A protein surface that mixes charged, polar and greasy side chains poses a chemical problem: a binder must cover the nonpolar parts while offering partners to the polar groups it takes out of water. Here that surface lies across helices and loops of a DUF4276 family protein from Actinomycetes, and the binder is a nanobody.

Target: MRSNNLASALVPVIPVRMTEAWLLLDESAIRRVAGNPRGKTDLGLPKAHQVESIADPKELLDQCLLTAANVTGRRRDSLRKRFPQNRRQLLERLDRNGPITQLASWKLLLSDIESVTARWTSND

Starting nanobody: QVQLQESGGGLVQAGGSLRLSCAASGTILPNTKMGWYRQAPGKEREFVATISWIDIIYYADSVKGRFTISRDNAKNTVYLQMNSLKPEDTAVYYCAVTTIITNRVSYWGQGTQVTVSS

This is the structural model for those sequences.
């Protein structure tokens, strides 16, 4: 019996822009990562159905982090240096069962994973 | 509603400088950025520069190194410092507010004329 051929086992690639768009879905996570979980300033977050069409979601997310932190001066400069870390923390908090489930990009990723997994279990 | 008032335009000789200002009044949405566009007679309006609330700045290639965009948080005011002006910079300059979510201009100013004589 030969082992399965793994040549067709390609992992789907989601553009970095799309993963950053997903992070805009969770207001409370953004406030917590920004260090001001009880803040009330309006962040101007997109509605879920707008998230996948945003041209520059990284810019919007970083602006939302700055707004949520509500800091000025030297603390503002320090926060800007931490944006890459903050975005990583948000990705680690991504709720797979939350609003992301209604996004076409997420559904496509799940469908691609199911297709790859099905090929691996094939007895052909 | 947002209203935009440009000022600082005028006539200047080539190699000279001008500083444009744009004051925004009314309700300003948190997910916006401000910038400048220009339109020469018979041409399409073209992008010049934008600045976001987190100081992310973009310039058109034709103005890089000569123009500087800045903002004053306290006054909702954006500035365009234009140095080393060329006759090709002659245009009506418009202040604009862009929504980051759609990347479309939501509000235009009335424009200010900049004329660069050779």
């Amino acid at each position: 019996m030969r082992s399965n051929n793994l040549a067709s086992a390609l992992v789907p690639v989601i553009p970095v822009r799309m993963t950053e768009a997903w992070l805009l879905l969770d207001e409370s996570a953004i406030r917590r990562v920004a260090g001001n979980p009880r803040g009330k300033t309006d962040l101007g977050l997109p509605k879920a159905h707008q998230v996948e069409s945003i041209a520059d979601p990284k810019e919007l997310l970083d602006q939302c982090l700055l707004t949520a932190a509500n800091v000025t001066g030297r603390r503002r400069d320090s926060l800007r240096k931490r944006f890459p870390q903050n975005r990583r923390q948000l990705l680690e908090r991504l709720d797979r069962n939350g609003p992301i489930t209604q996004l076409a990009s997420w559904k496509l990723l799940l469908s691609d994973i199911e297709s790859v997994t099905a090929r691996w279990t094939s007895n052909d | 509603q947002v209203q935009l008032q440009e000022s600082g335009g005028g006539l200047v000789q080539a190699g000279g400088s001008l500083r444009l200002s744009c004051a925004a009044s009314g309700t300003i949405l948190p997910n916006t950025k401000m910038g400048w566009y220009r339109q020469a007679p018979g041409k399409e309006r073209e992008f010049v520069a934008t600045i976001s609330w987190i100081d992310i700045i973009y310039y058109a290639d034709s103005v890089k190194g000569r123009f500087t965009i800045s903002r004053d948080n306290a006054k909702n005011t954006v500035y365009l410092q234009m140095n080393s002006l060329k006759p090709e910079d002659t245009a009506v300059y418009y202040c604009a507010v862009t929504t980051i979510i759609t990347n479309r201009v939501s509000y235009w100013g009335q424009g200010t004329q900049v004329t660069v004589s050779s």

All structures and binding effects are computed rather than measured. Numbering runs sequentially along each chain, without an antibody scheme. Each round makes one or more swaps in the template, the best design so far.

## Round 1: P30S

Our calculations indicate that P30S disfavors complex formation. Serine frees the backbone of CDR1, the first binding loop, so lost rigidity may be the cost. Neither design can be placed reliably on the target, however, so no contacts support that inference.

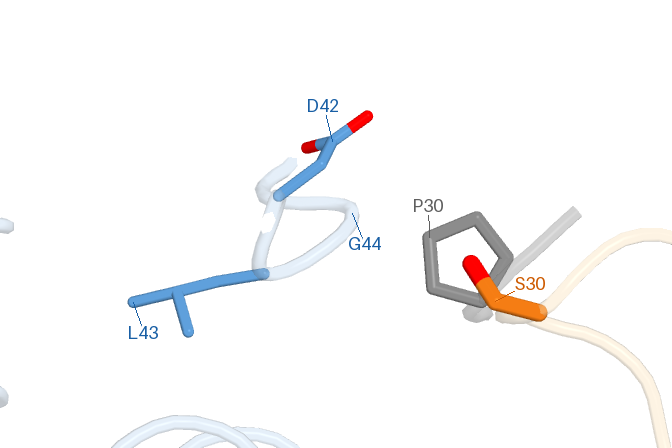
P30S, with the old side chain gray, the new one orange, and target Asp42, Leu43 and Gly44 blue. Throughout, dashed lines are the polar contacts of just the one model drawn; only those that persist from model to model count as bonds in the text.

## Round 2: I54D

I54D seems to diminish predicted affinity. A greasy CDR2 side chain becomes a carboxylate, which is expensive to bury, but both complexes are too uncertain to show whether that is the cause.

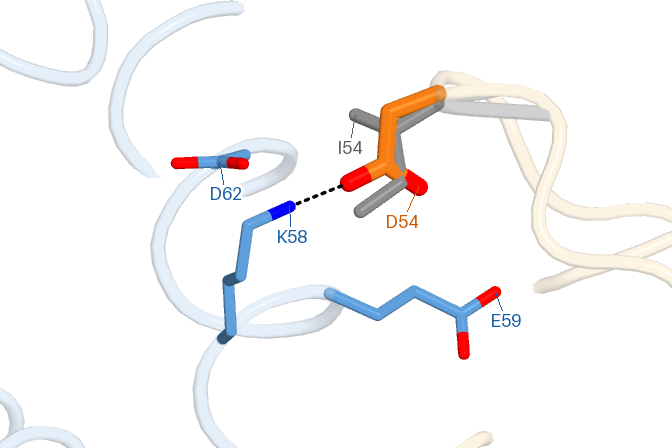
I54D with target Lys58, Glu59 and Asp62, the old binder overlaid on the new pose.

## Round 3: D55E

D55E, within CDR2, is predicted to disfavor binding. Glutamate keeps the charge and adds one methylene, so reach or flexibility may matter, though there are no dependable contacts to consult.

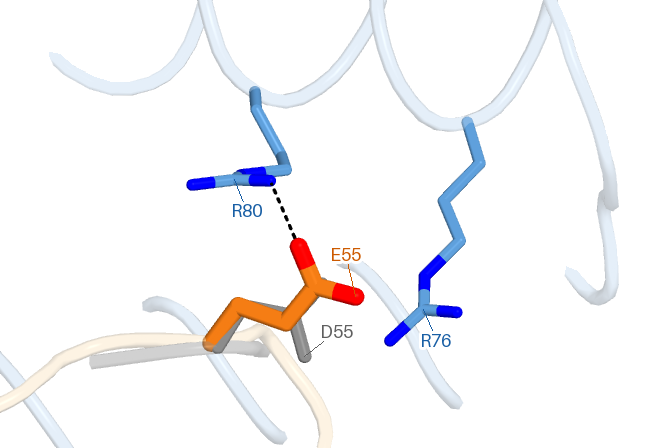
D55E with target Arg76 and Arg80.

## Round 4: I101T

For I101T, the computed change in binding is a decrease. Threonine keeps the branched shape at this CDR3 position but offers less nonpolar surface. With the binding geometry unsettled, the cause stays open.

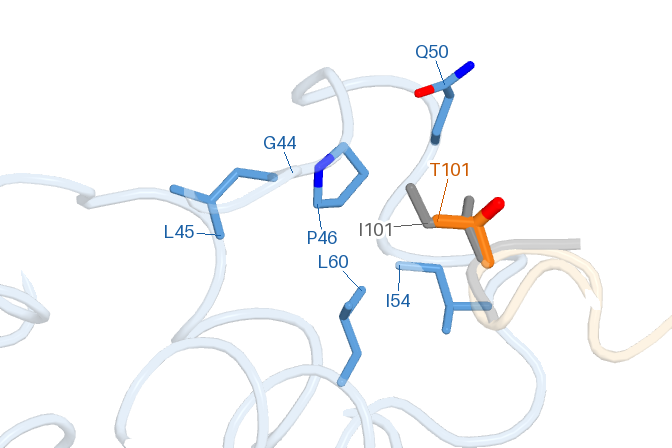
I101T with target Pro46, Gln50, Ile54 and Leu60.

## Round 5: S52T, I54L, Y58N, I101S

It seems that S52T, I54L, Y58N and I101S, placed together in the template, are unfavorable to modelled binding. Two conservative swaps accompany the loss of a CDR2 ring and a CDR3 hydrophobe. No trustworthy interface emerges to explain the result.

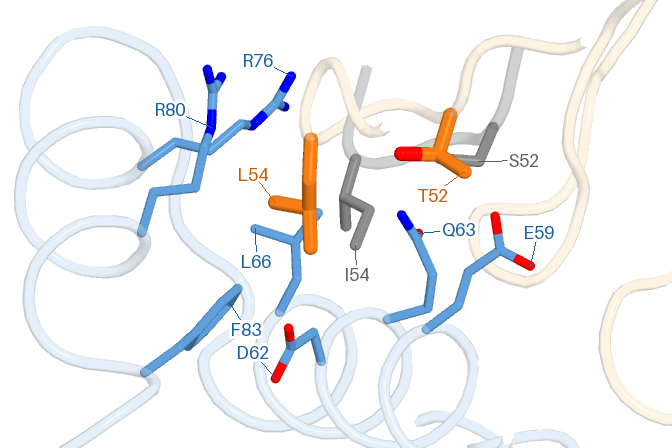
I54L and S52T with target Glu59, Gln63, Leu66 and Phe83.

## Round 6: P30Q, N31H, W53Y, I101H

Once P30Q, N31H, W53Y and I101H are made, the binder is expected to grip more loosely than the template. All three loops change and the placement remains doubtful, so no single swap takes the blame. The starting nanobody is still the template.

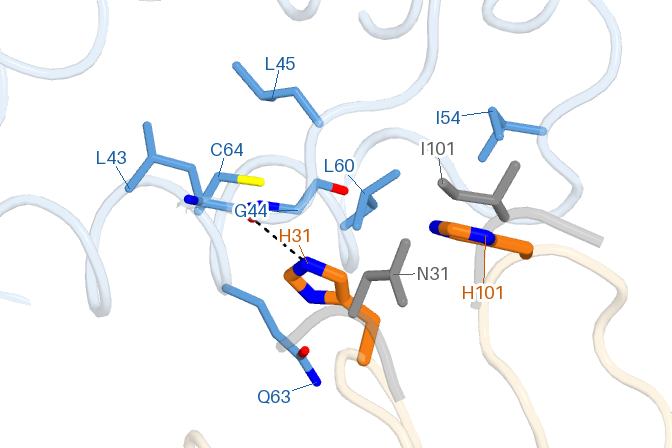
N31H and I101H with target Leu43, Gly44, Leu60 and Gln63.

## Round 7: K33R

Our calculations indicate that K33R favors complex formation, and it joins the template. With lysine the binder has no reliable placement; with arginine it has one, in which Arg33 of CDR1 forms a salt bridge to Glu59 on a target helix. Both side chains are positive, so the gain plausibly comes from arginine's longer reach and its flat guanidinium group, which can donate several hydrogen bonds.

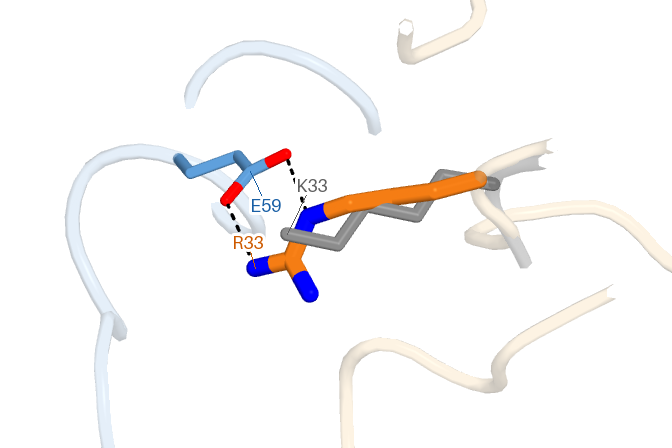
K33R with target Glu59.

## Round 8: P30Y, N31R, R33K, W53E

Together, P30Y, N31R, R33K and W53E seem to diminish predicted affinity sharply. In the template, binder Asn31 hydrogen-bonds to the backbone of target Leu43 and Gly44, while binder Trp53 rests against target Gln63. The variant loses that defined arrangement. Undoing the arginine is a natural suspect, but three other swaps come with it.

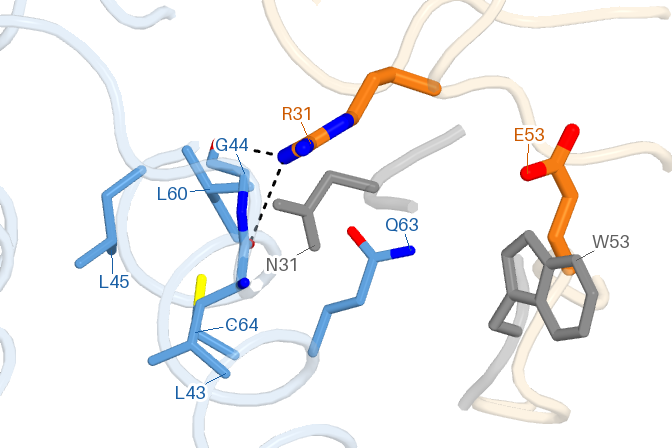
N31R and W53E with target Leu43, Gly44, Leu60 and Gln63.

## Round 9: S52G, I56F, I100V, I101G

S52G, I56F, I100V and I101G, within CDR2 and CDR3, are predicted to disfavor binding strongly. Beforehand, binder Ile100 lies against target Glu59 and Leu60, and binder Ile101 against target Pro46, Gln50 and Leu60. Afterward no convincing complex forms. Trimming this nonpolar cover may contribute, as may the larger ring at binder position 56, beside target Glu59.

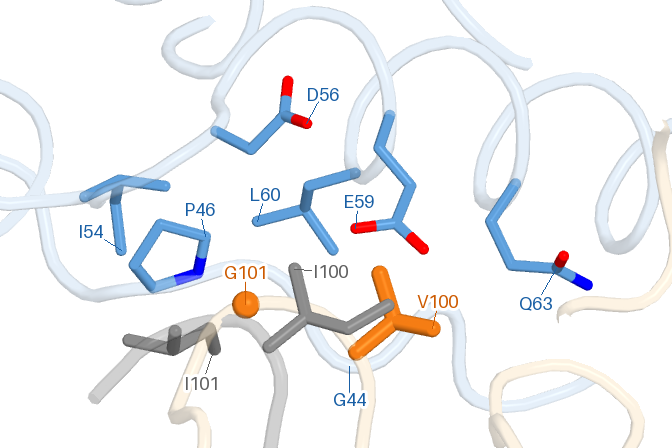
I100V and I101G with target Pro46, Glu59 and Leu60.

## Round 10: I100M

For I100M, the computed change in binding is an increase, and the swap is kept. Methionine retains isoleucine's contacts with target Glu59 and Leu60 and also reaches Gln63, perhaps because an unbranched, flexible chain follows the helix surface better.

Other residues adjust. Binder Pro30 settles against target Leu43 and gains a backbone hydrogen bond to Gln63, binder Asn31 meets target Gly44, and binder Ile101 leaves target Leu60.

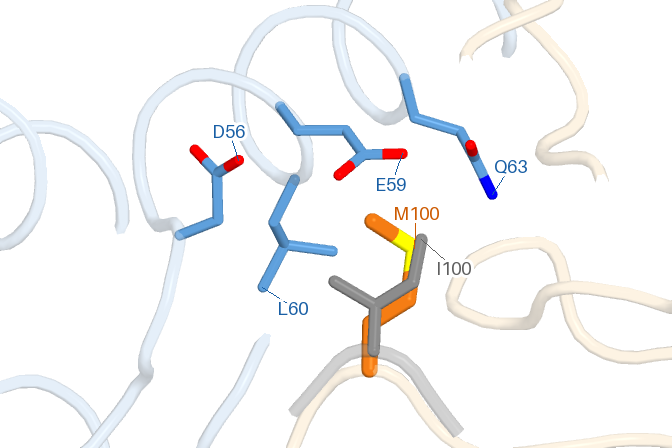
I100M with target Asp56, Glu59, Leu60 and Gln63.

## Round 11: T32I, S52Y, D55K, Y58N

It seems that T32I, S52Y, D55K and Y58N are highly unfavorable to modelled binding. The template's Ser52 hydrogen-bonds to target Glu59, and its Asp55 forms a salt bridge with target Arg80. The variant cannot be positioned with confidence. Tyrosine may overfill the serine's space, and lysine would set like charges together, though neither effect is isolated.

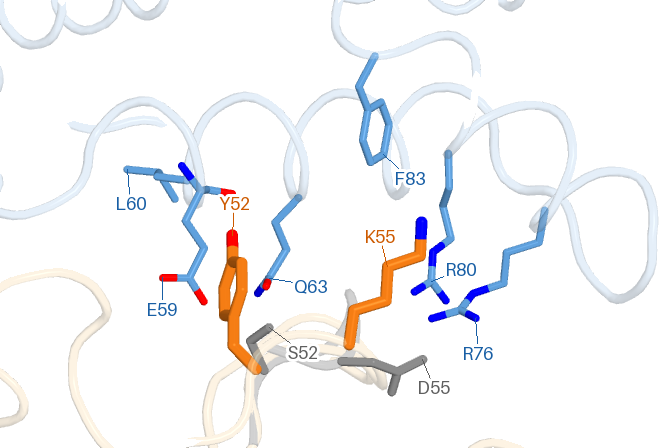
S52Y and D55K, overlaid on the earlier design's pose, with target Glu59, Arg76 and Arg80.

## Round 12: L29A, W53L, I56T, N103D

Once L29A, W53L, I56T and N103D are made, the binder is expected to grip more tightly, and all four enter the template. Binder Leu53 keeps tryptophan's packing against target Gln63 and the backbone hydrogen bonds to Gln63 and Arg76, so the large ring appears dispensable. Binder Thr56 still leans on target Glu59, binder position 29 gives up a faint contact with target Asp42, and binder position 103 still grazes target Ala55. These nearly unchanged contacts do not explain the gain.

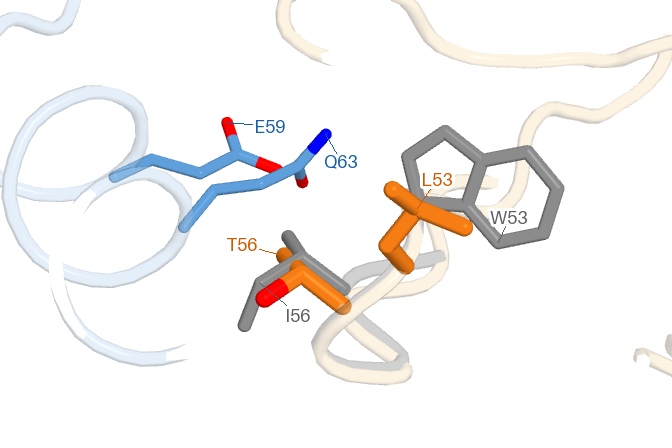
W53L and I56T with target Glu59 and Gln63.

## Round 13: D103I

Our calculations indicate that D103I strongly disfavors complex formation. Either side chain only brushes target Ala55, so the local contact offers no explanation. In CDR1, however, Pro30 and Thr32 lose their backbone hydrogen bonds to target Gln63, while Asn31 trades packing against target Gly44 for contacts with Leu43 and Leu60. This CDR3 swap may therefore act indirectly, by shifting how the loops sit.

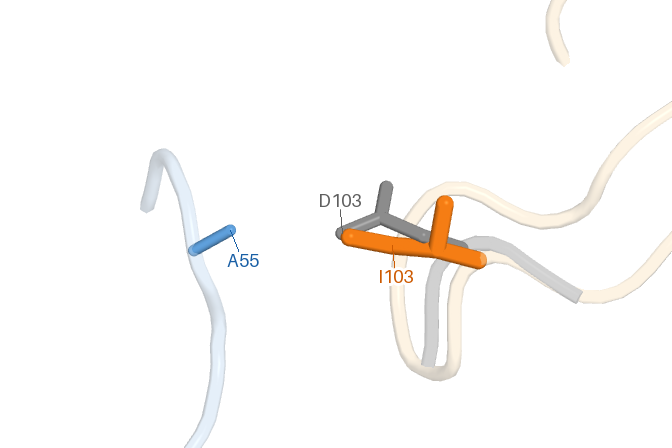
D103I with target Ala55.

## Round 14: P30I, R33K, S52A, Y58F

P30I, R33K, S52A and Y58F seem to diminish predicted affinity greatly. The template holds target Glu59 through Arg33 and Ser52, and its Pro30 sits against target Leu43 and Thr67. The variant has no clear binding geometry. Losing the guanidinium and the serine hydroxyl together may leave Glu59 poorly partnered, although the other swaps could contribute.

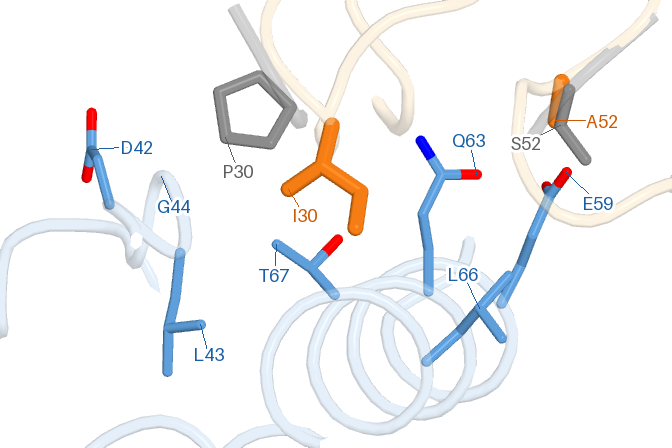
P30I and S52A, overlaid on the earlier design's pose, with target Leu43, Glu59, Gln63 and Thr67.

## Round 15: R33D, L53P, I54D, I101D

R33D, L53P, I54D and I101D, spread across the binding loops, are predicted to disfavor binding heavily, and no credible complex remains. Aspartate at binder position 33 would repel target Glu59. The template's Ile54 nestles among target Glu59, Asp62, Gln63, Leu66 and Phe83, an acidic and greasy setting ill suited to a carboxylate. Proline may also distort CDR2, and binder position 101 loses its hydrophobe. Any of these could be responsible.

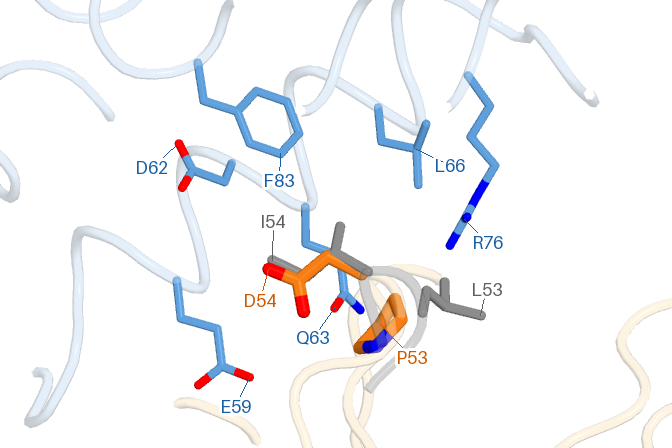
I54D and L53P, overlaid on the earlier design's pose, with target Glu59, Asp62, Leu66 and Phe83.

## Round 16: I57T

For I57T, computed binding is essentially unchanged, and the template stays as it is. Neither side chain at this CDR2 position makes a lasting contact with the target, which probably explains the tolerance.

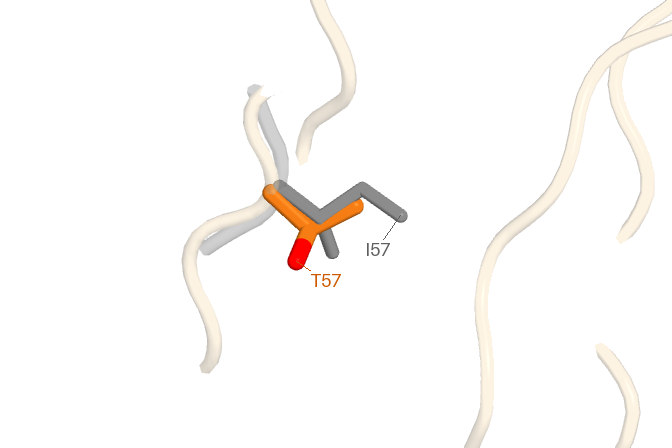
I57T, with no target residue near enough to be drawn.

## What the target wants

The best design is the one from round 12, carrying L29A, K33R, W53L, I56T, I100M and N103D. It is predicted to bind far better than the start, although its modelled interface is only moderately certain.

Final nanobody: QVQLQESGGGLVQAGGSLRLSCAASGTIAPNTRMGWYRQAPGKEREFVATISLIDTIYYADSVKGRFTISRDNAKNTVYLQMNSLKPEDTAVYYCAVTTMITDRVSYWGQGTQVTVSS

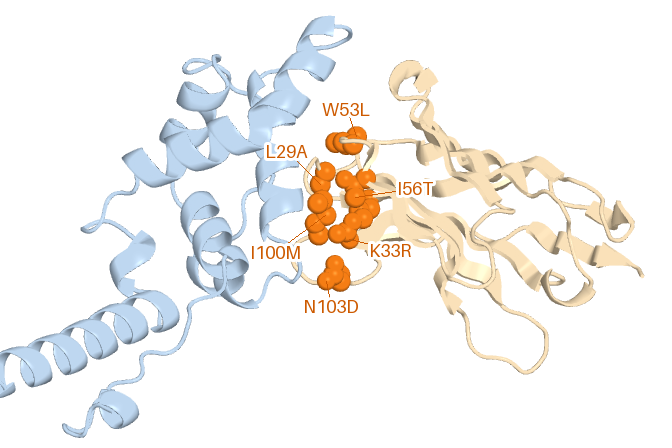
The final complex, with the target pale blue, the binder pale orange, and side chains that differ from the start as orange spheres.

The predictions favor a binder that surrounds target Glu59, with arginine at position 33 for a salt bridge and a small hydroxyl at 52 for a hydrogen bond. An aspartate at binder position 55 pairs with target Arg76 and Arg80. Binder Pro30, Thr32 and Leu53 engage target Gln63 through backbone hydrogen bonds, and binder Asn31 holds the backbone of target Gly44, so loop shape appears worth preserving.

They also favor nonpolar side chains at three binder positions: isoleucine at 54 against target Leu66 and Phe83, methionine at 100 across target Glu59, Leu60 and Gln63, and isoleucine at 101 against target Pro46 and Gln50.

Single swaps in the binder argue against serine at 30, lysine at 33, aspartate at 54, glutamate at 55, threonine at 101 and isoleucine at 103. Combined swaps warn, less directly, against bulk at 52 and reversed charges at 33 or 55.